Student: Which surface of the Death on curing protein does this nanobody cover?

The target sequence is: MIYFLSSQDIIGIHQRMIVAYGGLAGYADPGRIESMATRILNRHIYEGEDDIYILAAAYLLAIARGHCFNDANKRTAFASTALFLRRNGILLRFSPIHEQLTVSAAQGSLDVWHIAEALKQST

The starting nanobody is: EVQLVESGGGLVQPGGSLRLSCAASGFSISDYPHSWVRQAPGKGLEWIGRIDPDGSTSYNPSLESLVTISRDNSKNTLYLQMNSLRAEDTATYYCARIDIPGFDIENVTLYWGQGTTVTVSS

Structure prediction before any mutation:
Amino acid sequence: MIYFLSSQDIIGIHQRMIVAYGGLAGYADPGRIESMATRILNRHIYEGEDDIYILAAAYLLAIARGHCFNDANKRTAFASTALFLRRNGILLRFSPIHEQLTVSAAQGSLDVWHIAEALKQST
Amino acid sequence: EVQLVESGGGLVQPGGSLRLSCAASGFSISDYPHSWVRQAPGKGLEWIGRIDPDGSTSYNPSLESLVTISRDNSKNTLYLQMNSLRAEDTATYYCARIDIPGFDIENVTLYWGQGTTVTVSS
Repeated sequence: MIYFLSSQDIIGIHQRMIVAYGGLAGYADPGRIESMATRILNRHIYEGEDDIYILAAAYLLAIARGHCFNDANKRTAFASTALFLRRNGILLRFSPIHEQLTVSAAQGSLDVWHIAEALKQST
Repeated sequence: EVQLVESGGGLVQPGGSLRLSCAASGFSISDYPHSWVRQAPGKGLEWIGRIDPDGSTSYNPSLESLVTISRDNSKNTLYLQMNSLRAEDTATYYCARIDIPGFDIENVTLYWGQGTTVTVSS
């Protein structure tokens, strides 16, 4: 059984990132966040994706690039990815490479498979 | 019990100054980072700034010239000094303790005060 994030989980993480690290709160379209979370769930349910690291990478990429929030998208992307992995029994070790990974994902310079491999190597 | 209580809000004329206090109990304010945030009626949260355990501060660039965060460790109290207040500074102001155990970003936990309301009006 794979445990997925709700849109409320992601929104709550975002608020914590703003309070902890600064930035502009809020989001322009709450339905965008829900649709993104549903698409990742559907990748498992309907497309047969069972690789936990591919699903985690999908969260990172979607949130970092998706412009779901007015600010703090990169921090929210990584924190959400870490929460997804932890709910599924996988603890990421702290690594300075995680900031670089998220920046590269946000710039569109990494695909889901490269992100997944980097996450796997950090466990 | 961890507790934060904001005080010092009230009615202030435009151009005025105000110092808010955040009295902490159940922990030492020098052991944790803290943020000041505010929320205007019908608006989202706005981050004002942060003070770290070593005493260093960082600020929202749009507010940096108008606000100063400080603390008095002997009174276990944080302060927010605000100057040149305008009607758009009308909001409820909160202090928050920030817990980041083991640098684990997904485990950031916030402890909030109940807020203090500042109204800037003629």

Tutor: It covers a mostly helical surface, from target Q15 to G22, plus a neighbouring patch around F78 and A79. Numbering is sequential along each chain and follows no antibody scheme. All the structures and binding effects we discuss are computed, not measured.

Student: Binder I98, in CDR3, rests against target A20, while I105 touches target M17, Y21, F78 and A79. Does I98->W/I105->W improve the fit?

Tutor: No, predicted binding worsens sharply, and the variant cannot be placed reliably on the target. Two tryptophans may be too bulky, but there are no dependable contacts to show whether one or both are at fault.

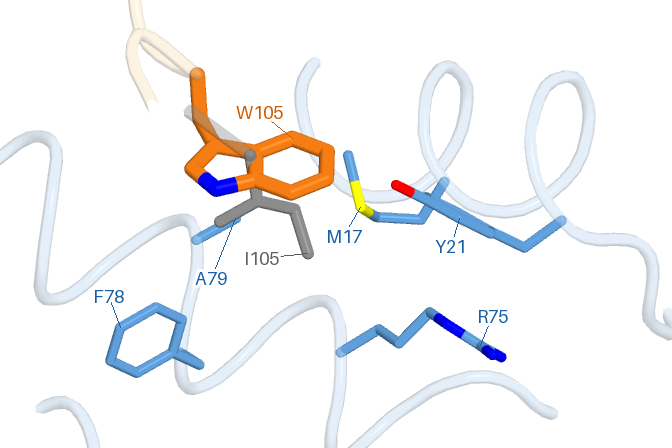
I105->W is overlaid on the earlier pose near target M17, Y21, F78 and A79, with the old side chain gray, the new one orange and the target blue. These views use one predicted model apiece and draw its polar contacts as dashes; the text follows the consensus of the predictions, so the two can differ.

Student: Binder R50, in CDR2, hydrogen-bonds to the backbone of target A20, the residue I98 touches. Is R50->I/I98->Y an upgrade?

Tutor: No, a large predicted downgrade, again without a trustworthy pose. An isoleucine side chain cannot donate that hydrogen bond, and tyrosine may crowd the helix, so either could contribute.

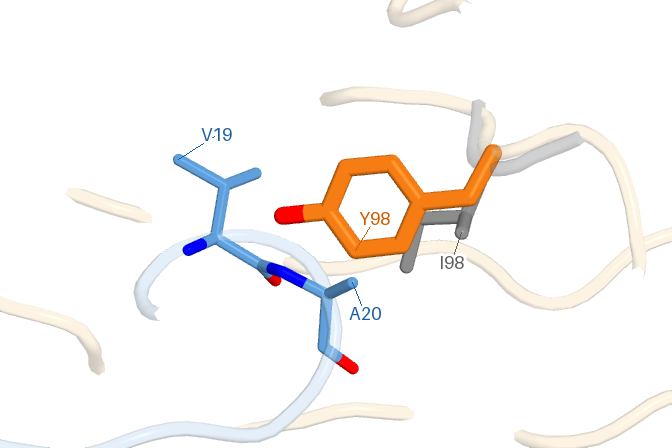
I98->Y is overlaid on the earlier pose beside target V19 and A20.

Student: In CDR3, F103 only grazes target F94, and E106 lies against target A82. How would binding shift with F103->G/E106->Y?

Tutor: It would probably strengthen greatly, and this variant becomes the running best. G103 still grazes F94, but Y106 nestles among target R75, F78, A79 and F94. Binder I105 trades its packing against M17, Y21 and F78 for contact with F94 and a backbone hydrogen bond to Y21, while binder V108 picks up A20. A ring plausibly suits this largely nonpolar patch better than a carboxylate, and glycine may let the loop rearrange, though their shares cannot be separated.

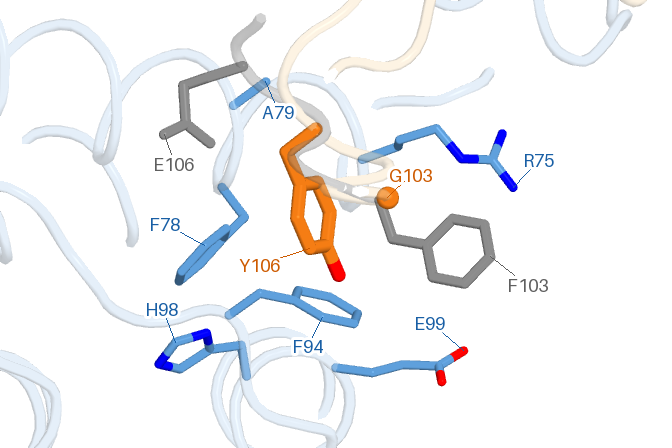
F103->G/E106->Y is shown near target R75, F78, A79 and F94, with the old binder overlaid on the new pose.

Student: Binder I98 still meets target A20, and L110, late in CDR3, touches target R16 and V19. Does I98->F/L110->V make the surfaces more complementary?

Tutor: No, modelled binding worsens. F98 reaches V19 as well as A20, and V110 keeps the leucine's partners, but framework V37 loses touch with V19. The ring may nudge the helix away from the framework, or the shorter valine may fit less snugly.

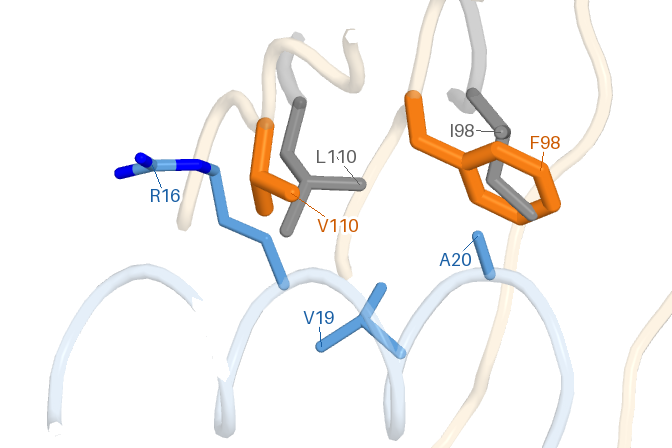
I98->F/L110->V is shown against target R16, V19 and A20.

Student: D104 in CDR3 only brushes target F94, while Y106 has R75, F78, A79 and F94 around it. Would D104->N/Y106->H be a step up?

Tutor: No, it is predicted to be a step down. N104 stays marginal, and H106 touches target F78, A79 and A82 but misses R75 and F94. The smaller, more polar ring probably fills the patch less well.

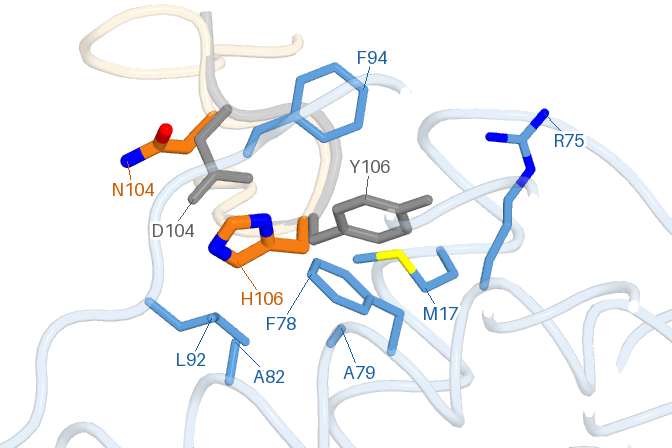
D104->N/Y106->H appears with target R75, F78, A79, A82 and F94.

Student: A96, at the base of CDR3, hardly reaches target V19. Binder I105 touches F94 and hydrogen-bonds to Y21 through its backbone. What would A96->P/I105->P do to binding?

Tutor: It would probably strengthen it, so both prolines join the running best. P96 now sits against V19, and P105 keeps both of the isoleucine's interactions. The added packing may help, as may proline's restriction of the backbone, which can hold a loop near its bound shape. Neither change is tested alone.

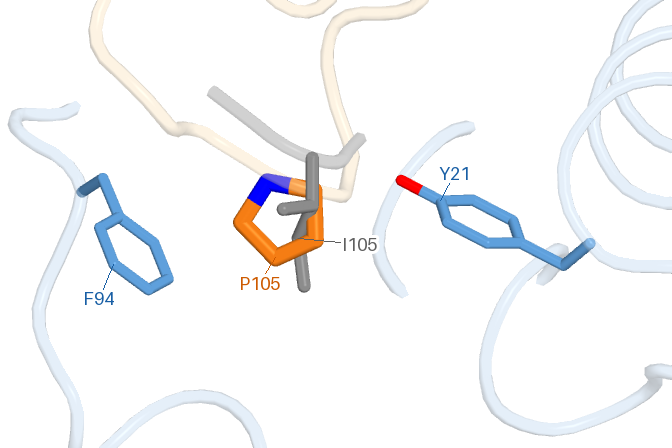
I105->P is shown beside target Y21 and F94.

Student: In this running best, D104 leans on target F94, and R50 still bonds to the A20 backbone. Does R50->A/D104->W improve the interface?

Tutor: No, computed binding is far worse. A50 makes no lasting contact, although W104 spreads over target R75, F78, H98, E99 and T102. Binder P105 loses F94 and swaps its Y21 hydrogen bond for packing, and Y106 loses R75. The tryptophan seems to gain its contacts at its neighbours' expense, while the arginine's bond also disappears.

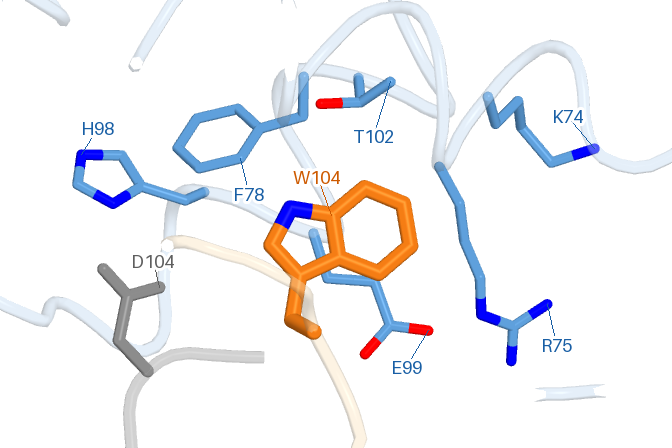
D104->W is shown near target R75, F78, H98, E99 and T102, with the old binder overlaid on the new pose.

Student: D31 in CDR1 has no stable contact with the target, and D104 touches F94. Is D31->S/D104->N an upgrade?

Tutor: No, more of a sidegrade in the predictions, so the running best stands. S31 is likewise uninvolved, and N104 keeps the F94 contact. Asparagine has nearly the shape of aspartate, which suggests that the charge at 104 matters little.

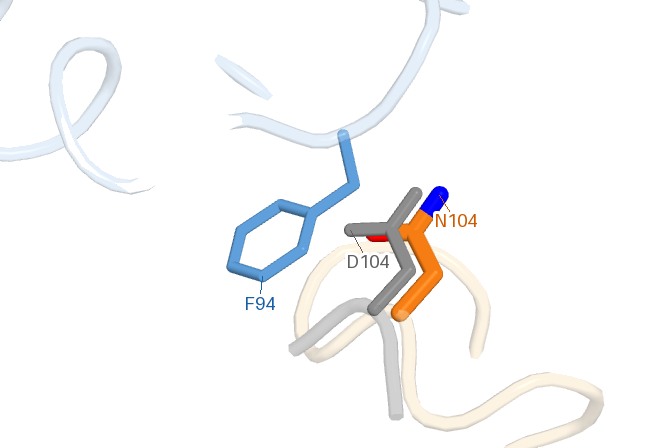
D104->N is shown next to target F94.

Student: Binder P96 meets target V19, and Y106 meets R75, F78, A79 and F94. How would binding respond to P96->A/Y106->F?

Tutor: It would likely weaken. F106 retains the tyrosine's partners, whereas A96 scarcely reaches V19. Losing the proline's packing or stiffness is a plausible cause, but the missing hydroxyl could matter too.

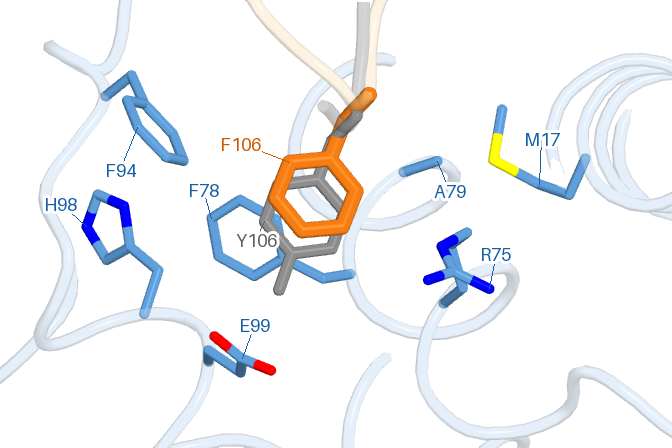
Y106->F is shown among target R75, F78, A79 and F94.

Student: S35 in CDR1 touches target V19 and hydrogen-bonds to its backbone, while G103 just skims F94. Does S35->F/G103->W give a closer fit?

Tutor: No, predicted binding falls steeply, and no reliable bound arrangement emerges. Phenylalanine cannot make the serine's hydrogen bond and may be too large for its place, while tryptophan could hinder the loop's turn. Both explanations are inferences from chemistry alone.

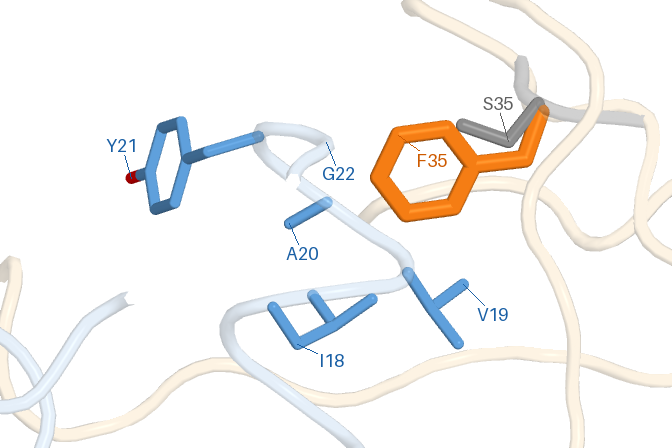
S35->F is overlaid on the earlier pose beside target I18 through G22.

Student: Back to binder P96 on V19, and Y106 on R75, F78, A79 and F94. Is P96->G/Y106->K an improvement?

Tutor: No, a major predicted downgrade. G96 has no steady hold on the target. K106 lies along target F78, A82 and L92 and hydrogen-bonds to the L92 backbone, while binder P105 loses its bond to Y21. Glycine may loosen the loop's base, and a thin, charged chain probably replaces the ring poorly.

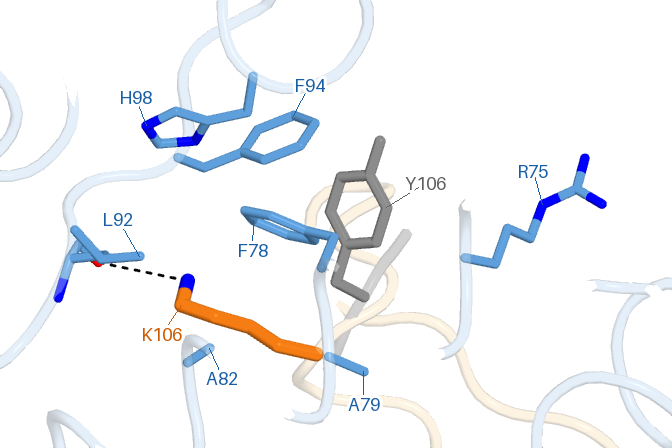
Y106->K is shown with target R75, F78, A82, L92 and F94.

Student: With Y106 in that same patch and L110 against target R16 and V19, how would binding move under Y106->D/L110->I?

Tutor: It would likely weaken a great deal. I110 keeps the leucine's partners, but D106 holds only F78 and A79, and binder D104 loses F94. The aspartate is the likelier culprit, since burying a short, charged group against nonpolar residues is costly.

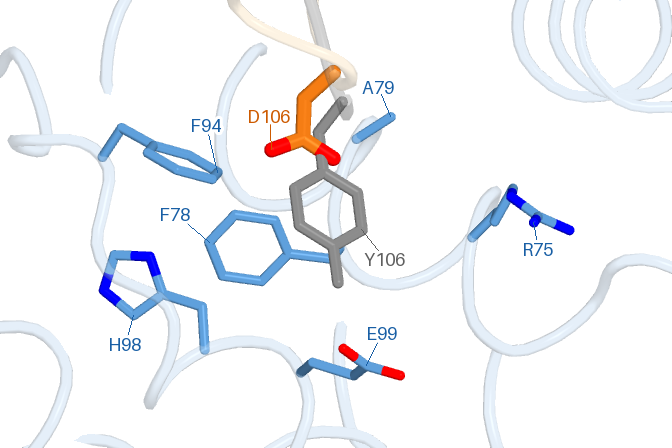
Y106->D is shown facing target R75, F78, A79 and F94.

Student: Binder D104 and Y106 both touch target F94, and the tyrosine also reaches R75, F78 and A79. Does D104->Q/Y106->F improve complementarity?

Tutor: No, binding is expected to worsen. Q104 makes no consistent contact, and F106 keeps F78, A79 and F94 but exchanges R75 for A82. Both variants with F106 fall behind, hinting that the hydroxyl is useful, although each carries a second change that also loses a contact.

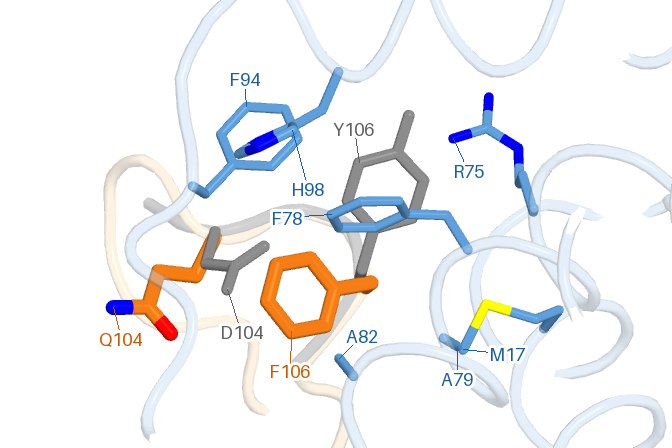
D104->Q/Y106->F appears with target R75, F78, A79, A82 and F94.

Student: V108 in CDR3 makes a backbone hydrogen bond to target R16 and touches M17, A20 and Y21. Nearby, L110 covers R16 and V19. Is V108->Y/L110->G an upgrade?

Tutor: No, a severe downgrade in the model, which finds no convincing placement for the binder. Tyrosine may overfill the valine's space, and glycine removes a nonpolar side chain that covered the helix.

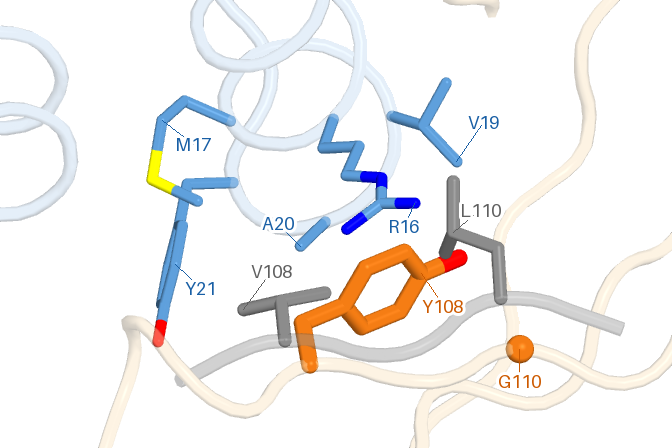
V108->Y/L110->G is shown with target R16, M17, V19, A20 and Y21.

Student: Binder R50 bonds to the target's A20 backbone, and P105 bonds to Y21 while touching F94. How would binding shift if the binder took on R50->K/P105->R?

Tutor: It would likely weaken. K50 only brushes A20, and R105 preserves the backbone bond to Y21 but gives up F94. Lysine keeps the positive charge, so position 50 may depend on arginine's reach and geometry, though losing the proline could equally contribute.

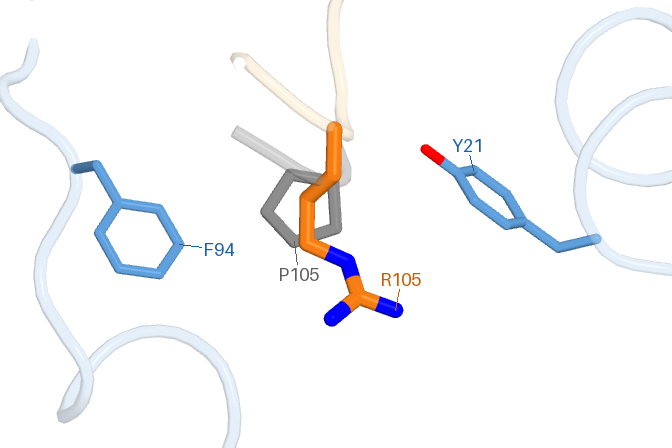
P105->R is shown beside target Y21 and F94.

Student: Take binder D104 on F94 again, and Y106 on R75, F78, A79 and F94. Does D104->K/Y106->I match the target better?

Tutor: No, predicted binding is much worse. K104 still touches F94, but I106 sits against target A79, A82 and L83. Binder N107 gains a hydrogen bond to R86, while the bond from P105 to Y21 gives way to packing. Isoleucine misses both target phenylalanines, suggesting that being nonpolar is not enough at 106.

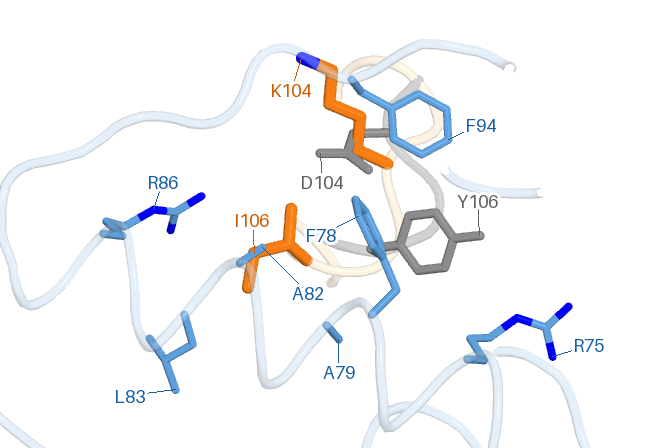
D104->K/Y106->I is shown with target F78, A79, A82, L83, R86 and F94.

Student: Which design comes out best overall?

Tutor: The one carrying A96->P/F103->G/I105->P/E106->Y. It is predicted to bind far better than the start, and its interface is modelled with confidence.

Its sequence is: EVQLVESGGGLVQPGGSLRLSCAASGFSISDYPHSWVRQAPGKGLEWIGRIDPDGSTSYNPSLESLVTISRDNSKNTLYLQMNSLRAEDTATYYCPRIDIPGGDPYNVTLYWGQGTTVTVSS

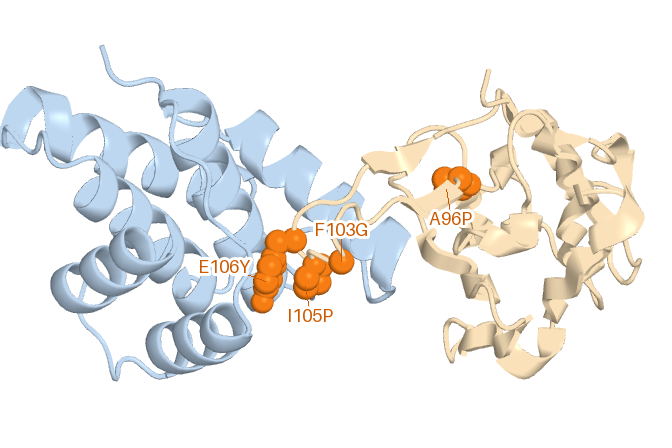
The whole final complex is shown with the target pale blue, the binder pale orange and the side chains that differ from the start as orange spheres.

Student: So what does this target want from a binder?

Tutor: The predictions favor a close, mostly nonpolar wrap around target V19, supplied by binder S35, V37, W47, P96, L110 and W112. Aliphatic side chains at binder 98, 100 and 108 cover A20 and Y21. A small serine at 35 and a long arginine at 50 hydrogen-bond to the target backbone, while the binder's own backbone at 105 and 108 bonds to Y21 and R16.

On the neighbouring patch, they favor tyrosine at binder 106, spanning R75, F78, A79 and F94, in a loop with glycine at 103 and prolines at 96 and 105. Serine at 31 and asparagine at 104 appear tolerated.

They disfavor aromatic bulk at binder 35, 98 and 108, replacing R50, and charged or aliphatic residues at 106. Because the changes come in pairs, each of these preferences is an inference. Across the series, new contacts seem to help only when they are worth more than the ones they displace.